# Designing a minibinder for Pam3 plug gp18

The target is a cyanophage baseplate Pam3 plug gp18 domain-containing protein from Vibrionaceae.

Target sequence: MKVKFSFNTYYSETRVSVTLDSVGYDIELIWLDVEELWIASVYQNGRAVTEGRVVVVDMDLFGNIPNVGKLTFEGEKPNRNNIGVDCFLFYYEVSNV

Starting binder: MKNYTVEVVPSKNPDYTAYRLTSDLGIMDFFVNKETKTILGEQKDLKTIPSKEETDEIARLFDEWLEKQ

Folding the sequences together gives this model.
């Protein structure tokens, strides 16, 4: 199963709450004006699963986590205005049972 | 406010005041940091995926409402 996310990027800090494979996550994007890049953080029950990851396409935010799906940005190179336009976050379910 | 309403809703994080904007374009929650006044937009992406244009417009409405308070 593939999940596509929509973030409120009008603000430089935005968060979505989602359930992926029956586990609840909060996914946060923060735009760093000086660095001109997005950073992503993922939380489970208020605890960081990953924090402060520079957003690049085709990188799995869950890459260090065994037995979980792939959480990755895909599309054009991310900039301030294109998340949800031509650069999208996707979750790909991995059936490992 | 002809096409939207804003109401205060409970916030799990005490550092933020939570607002819910309801409009013809959709419903979105906004968290305003009590100290810094920065705004965190939160969208529950369970069953509805609005476009960026739609989320931007809803955020614009919230900014307008907030400035009038």

Every structure here is a model, and every gain, loss or tie in binding is calculated rather than measured.

## Mutant 1: F30R

The starting binder, our first reference, has no reliable pose on the target, so F30 in its third strand has no known partner. What does F30R do?

Predicted affinity falls, and the reference stays. The mutant has no reliable pose either, so contacts cannot explain the drop.

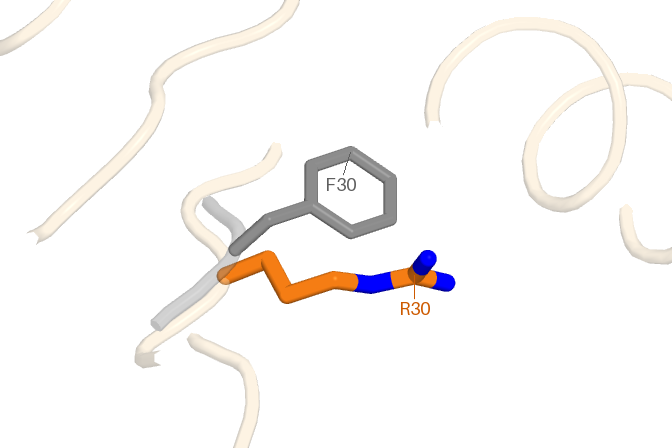
F30R, with the old binder laid onto the new pose and no target residue near enough to draw; close-ups show old side chains in gray, new ones in orange and target residues in blue. The close-ups each come from a single predicted structure, whose polar contacts are dashed; the text goes by what most predictions agree on, which may be fewer bonds.

## Mutant 2: V6I

Binder V6, in the first strand, likewise has no assignable contacts. Does the extra carbon of V6I matter?

It is expected to help, and this mutant becomes the reference. The binder now has a defined pose, although I6 makes no consistent contact with the target. The effect may be indirect, perhaps through the binder's own packing.

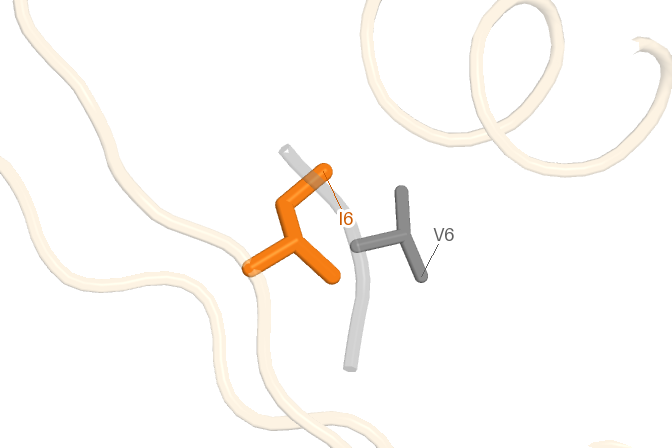
V6I, with no target residue near enough to draw.

## Mutant 3: T55N

T55, in the binder's helix, only grazes target loop residues S6, F7 and N8. How does T55N fare?

Predicted affinity is about level, so T55 stays. N55 hydrogen-bonds to target S6 and the F7 backbone, and both packs against N8 and bonds to it through its own backbone. Binder Q43 gains packing on target V16, while binder P50 loses it on target S6. New hydrogen bonds need not pay, since polar groups must shed water to form them.

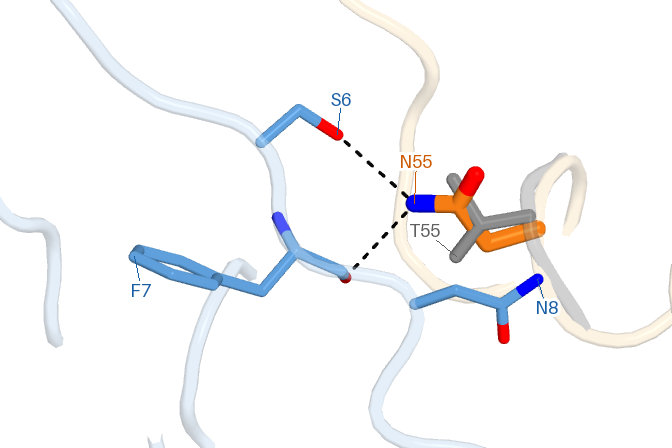
T55N with target S6, F7 and N8.

## Mutant 4: T22V

T22, in the binder's second strand, has no lasting target contact. What follows when T22V trades its hydroxyl for a methyl?

The calculation sees little difference, and the reference stands. V22 also stays off the interface, and added packing between binder T55 and target N8 brings no evident benefit.

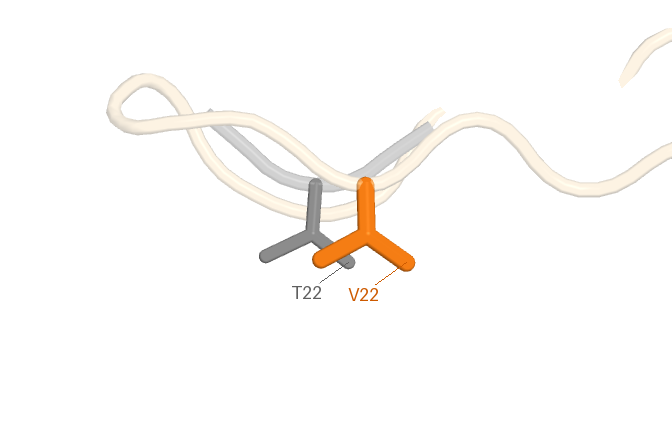
T22V, with no target residue near enough to draw.

## Mutant 5: E42S

E42, in the binder's fourth strand, packs and forms a salt bridge with target R15, hydrogen-bonds to S17 and lies near the like-charged D26. What is the effect of E42S?

Binding is predicted to hold steady, and E42 is retained. S42 only brushes R15 and S17. Relief from D26 repulsion may offset the lost attractions.

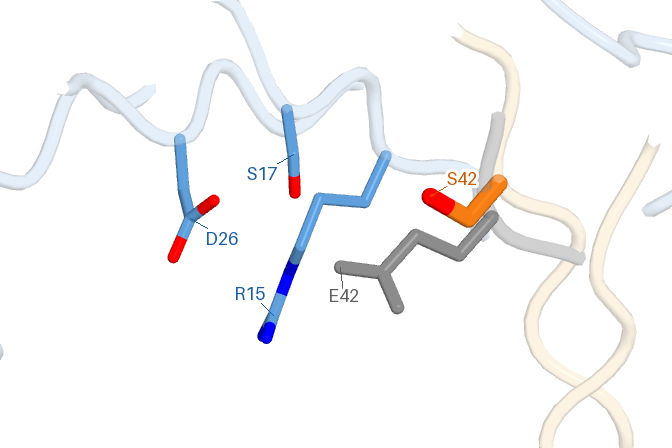
E42S with target R15, S17 and D26.

## Mutant 6: D63I

D63, in the binder's helix, hydrogen-bonds to target Y11. What happens with the hydrophobic replacement D63I?

The mutant is expected to be a much weaker binder and is dropped. It has no reliable pose. Isoleucine's side chain cannot accept a hydrogen bond from tyrosine, suggesting that this polar contact helps anchor the helix.

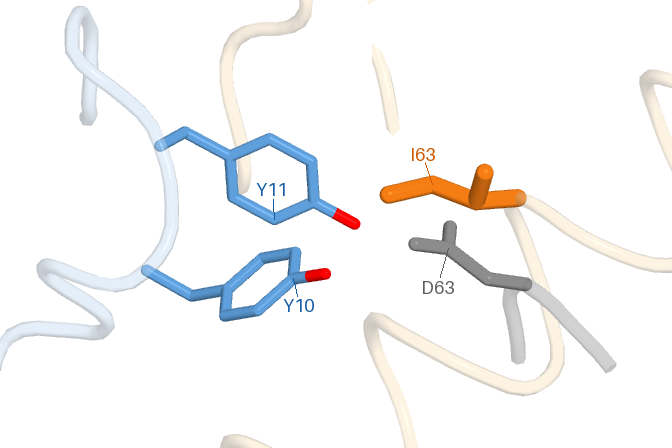
D63I with target Y10 and Y11.

## Mutant 7: A59Y

Binder A59, one helical turn earlier, packs against target Y10 and Y11. How does A59Y, a third ring, compare?

It comes out far behind in the prediction, so A59 stays. The pose becomes uncertain, probably because the helix lies too close to the target's tyrosines to admit a large side chain.

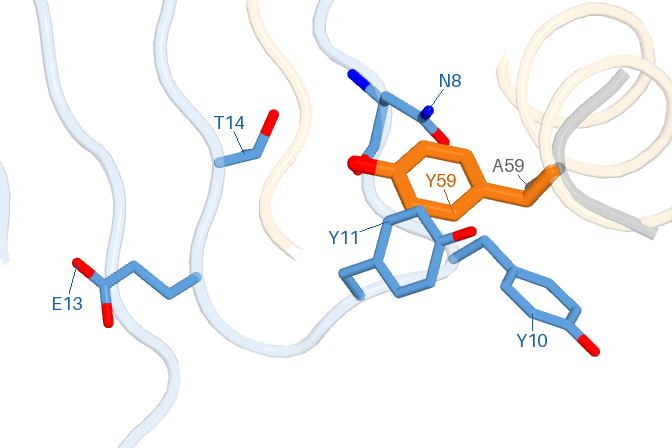
A59Y laid onto the reference pose, with target N8, Y10, Y11, E13 and T14.

## Mutant 8: I49D

Binder loop residue I49 packs against target K4. What does the negative charge of I49D do?

Predicted affinity hardly moves, and I49 remains. D49 forms a salt bridge with target K4 and a hydrogen bond to S6, but binder E42 loses its bridge to target R15. The gains and losses may cancel.

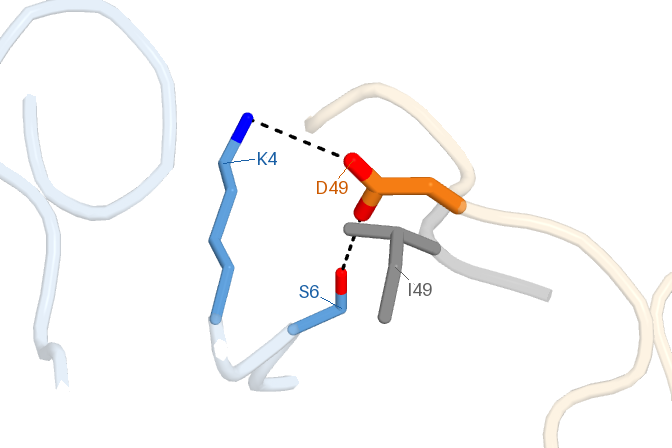
I49D with target K4 and S6.

## Mutant 9: F30Y

In the current reference, binder F30 packs against target Y11. Does the hydroxyl added by F30Y change anything?

The two tie in the prediction, so F30 is kept. Y30 preserves the packing and hydrogen-bonds to target N8, while the backbone of binder A59 gains a bond to Y11. The shared ring seems to matter more than the hydroxyl.

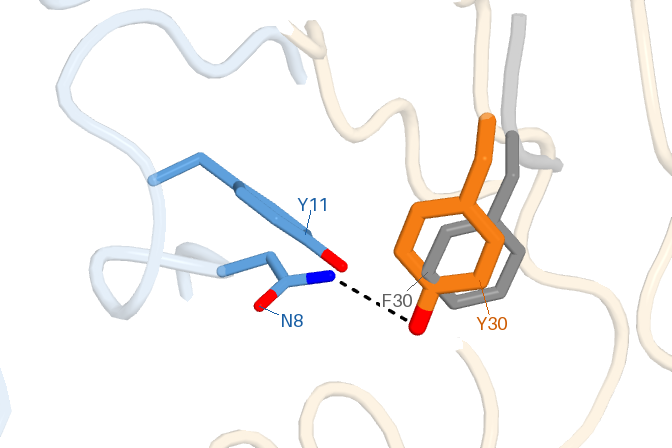
F30Y with target N8 and Y11.

## Mutant 10: T55S

Binder T55 still lightly touches target S6, F7 and N8. What comes of removing its methyl with T55S?

The calculation has no real preference, leaving the reference unchanged. S55 skims F7 and N8, and binder Q43 gains packing on N8. The methyl apparently contributes little.

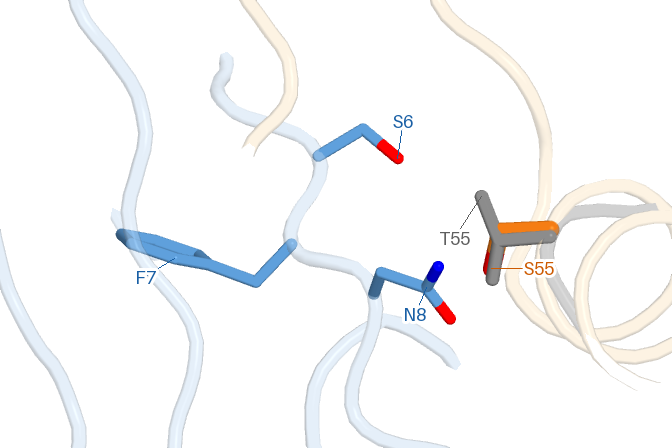
T55S with target S6, F7 and N8.

## Mutant 11: D63W

D63W puts a large aromatic where the binder hydrogen-bonds to target Y11. How does it fare?

It is strongly disfavored by the calculation and is discarded. No dependable pose remains. Tryptophan, like isoleucine, lacks the carboxylate, which again points to a need for a hydrogen-bond acceptor.

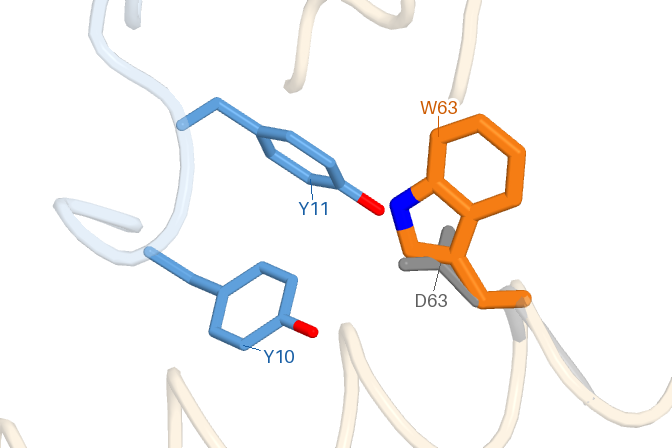
D63W laid onto the reference pose, with target Y10 and Y11.

## Mutant 12: G41A

G41, in the binder's fourth strand, uses its backbone to hydrogen-bond with target T14 and the R15 backbone. What does the methyl of G41A do?

Predicted affinity rises, giving a new reference. A41 keeps those bonds, adds one to the backbone of target E13, and packs against N8 and Y11. Binder Q43 and T55 gain packing on target F7 and N8 respectively, and the backbone of binder A59 bonds to Y11. The methyl probably fills a small gap while steadying the strand pairing.

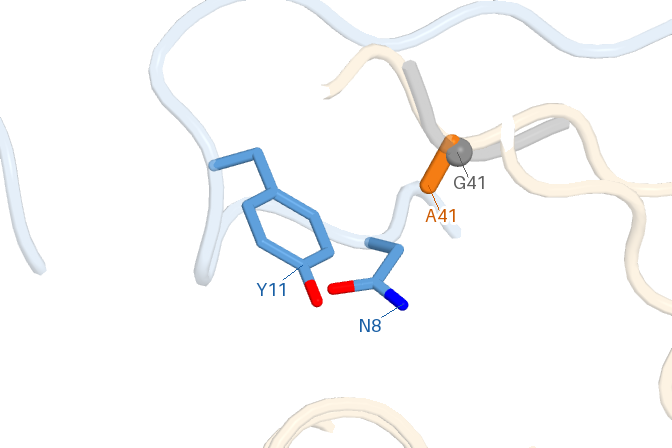
G41A with target N8 and Y11.

## Mutant 13: K52I and D63N

In the binder's helix, K52 hydrogen-bonds to target T9 and packs against N81 and V85, while D63 now bonds to both Y10 and Y11. What happens with K52I and D63N together?

The pair is expected to hurt badly, and neither is kept. The pose is no longer reliable. Asparagine is a weaker acceptor than aspartate, which fits the earlier results at 63, but losing the lysine could also be responsible.

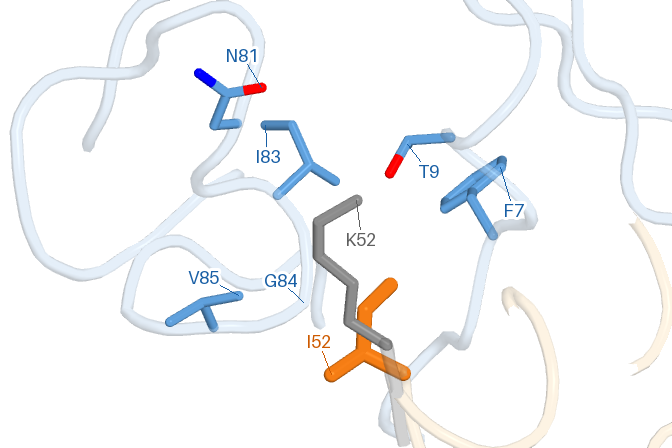
K52I with target F7, T9, N81, I83, G84 and V85.

## Mutant 14: T38R and T55N

Binder T38, in the fourth strand, has no regular target contact, and T55 now packs against target N8. How do T38R and T55N fare together?

They come out ahead in the prediction, and both enter the reference. R38 just reaches target S12, and N55 repeats its bonds to S6, F7 and N8. Binder Q43 and P50 each lose a contact with target S6. T55N alone was neutral before G41A, so the gain could reflect R38, the new background or their combination.

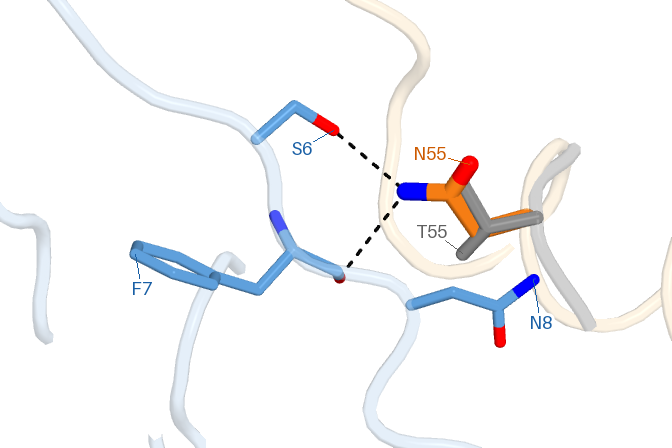
T55N with target S6, F7 and N8.

## Mutant 15: M28Q

M28, in the binder's third strand, packs against target N8. What does the similarly sized but polar M28Q do?

This mutant is expected to be a stronger binder and takes over as the reference. Q28 hydrogen-bonds to N8, and binder A41 regains its backbone bond with target E13. An amide likely suits the polar N8 better than methionine does.

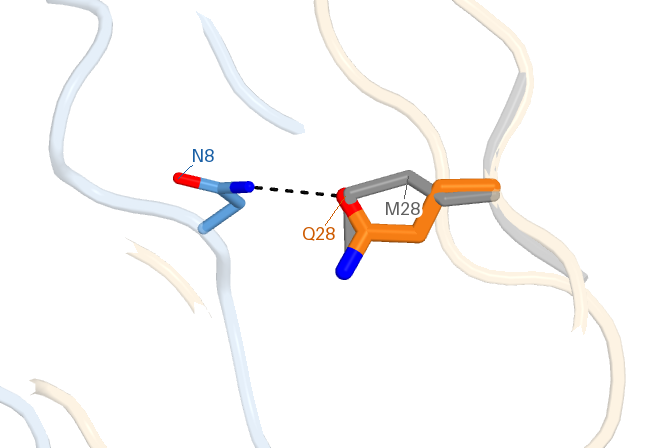
M28Q with target N8.

## Mutant 16: A41G

Binder A41 packs against target N8 and Y11 and bonds through its backbone to E13, T14 and R15. With the other replacements in place, what does reverting by A41G do?

Predicted affinity falls sharply, so A41 stays. G41 keeps only the bonds to T14 and R15, which supports the idea that the methyl both fills space and secures the strand.

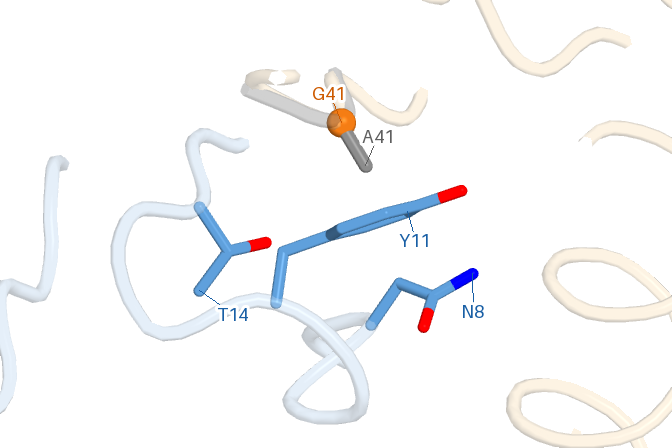
A41G with target N8, Y11 and T14.

## Mutant 17: L21I and A59G

Binder L21, in the second strand, makes no persistent target contact. A59 packs against target Y10 and Y11 and bonds to Y11 through its backbone. What do L21I and A59G do together?

Predicted binding is essentially unchanged, and the pair is not adopted. I21 stays off the interface, and G59 keeps only the backbone bond. Binder L40 gains packing on target T14, and binder I49 on K4 and S6. The replacements could both be neutral, or could cancel.

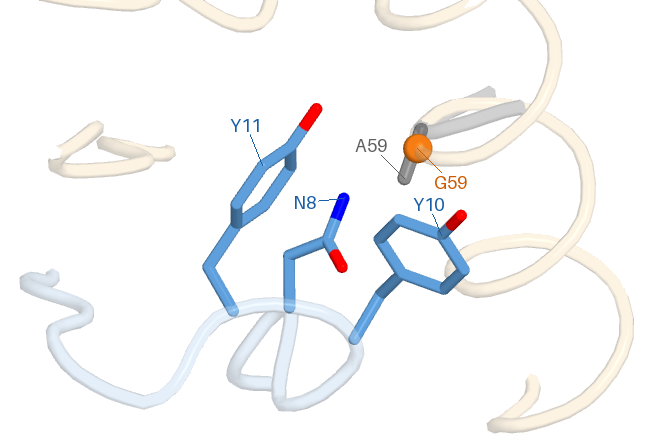
A59G with target N8, Y10 and Y11.

## Mutant 18: Q28L and F30M

Binder Q28 hydrogen-bonds to target N8, and F30 packs against Y11. How does the combination of Q28L and F30M compare?

The calculation disfavors it, and the reference holds. L28 and M30 barely reach those partners. Binder L40 gains packing on target T14, but binder A41 loses it on N8, and A59 and D63 lose their bonds to Y11. The grip on this loop seems to loosen, though neither replacement can be blamed alone.

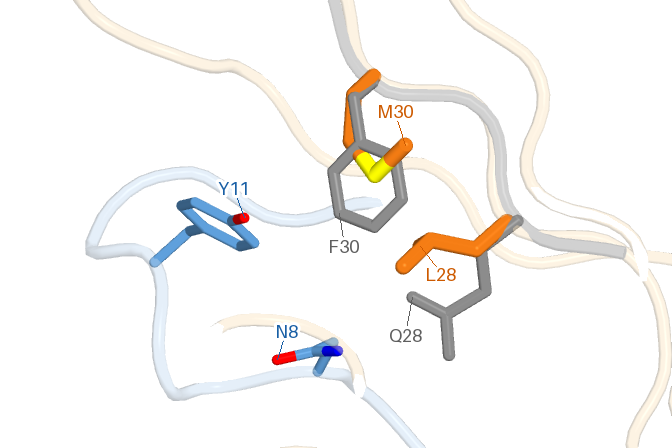
Q28L and F30M with target N8 and Y11.

## Mutant 19: A59G

Binder A59 still rests against target Y10 and Y11, with its backbone bonded to Y11. What does A59G do by itself?

It is favored by the calculation and becomes the reference. G59 gives up the packing but keeps the bond. Binder L40 gains packing on target T14, while binder K52 comes near the like-charged target R80. Glycine may let the helix settle closer, consistent with tyrosine's poor showing here. The comparison with mutant 17 suggests that L21I offset this benefit.

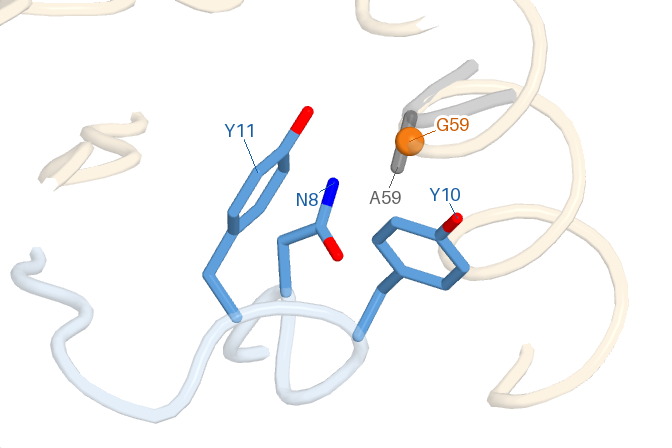
A59G with target N8, Y10 and Y11.

## What the target wants

Mutant 19 is the best design overall, carrying V6I, M28Q, T38R, G41A, T55N and A59G. It has a confidently modelled interface and is expected to bind far more strongly than the starting binder.

Final binder: MKNYTIEVVPSKNPDYTAYRLTSDLGIQDFFVNKETKRILAEQKDLKTIPSKEENDEIGRLFDEWLEKQ

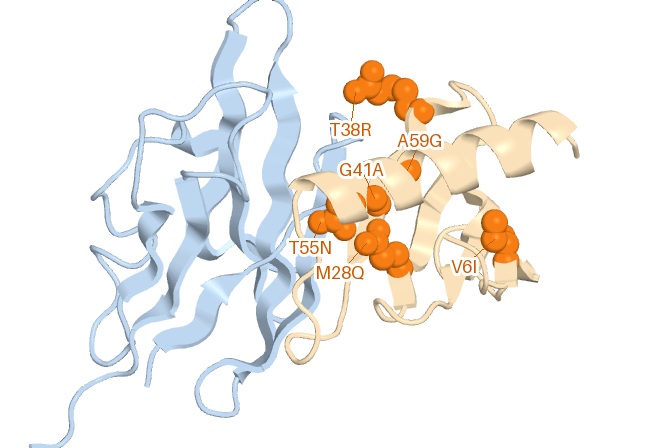
The final complex, with the target in pale blue, the binder in pale orange and side chains that differ from the start as orange spheres.

The predictions favor a binder that pairs its fourth strand, through A41 and Q43, with target residues E13 to S17, and encloses the target loop from S6 to Y11. On the binder, they favor alanine at 41 to pack against N8 and Y11, glutamine at 28 to bond with N8, and an aromatic ring at 30 beside Y11. In the helix they favor glycine at 59 and aspartate at 63, which bonds to both Y10 and Y11.

Binder I6 helps in the prediction without a steady target contact. R38 and N55 are supported only as a pair, and K52 was never tested alone. Positions 22, 42 and 49 tolerate the replacements tried.

The calculations argue against glycine at 41, bulk at 59, hydrophobic residues at 63 and arginine at 30, as well as the pairs K52I with D63N and Q28L with F30M.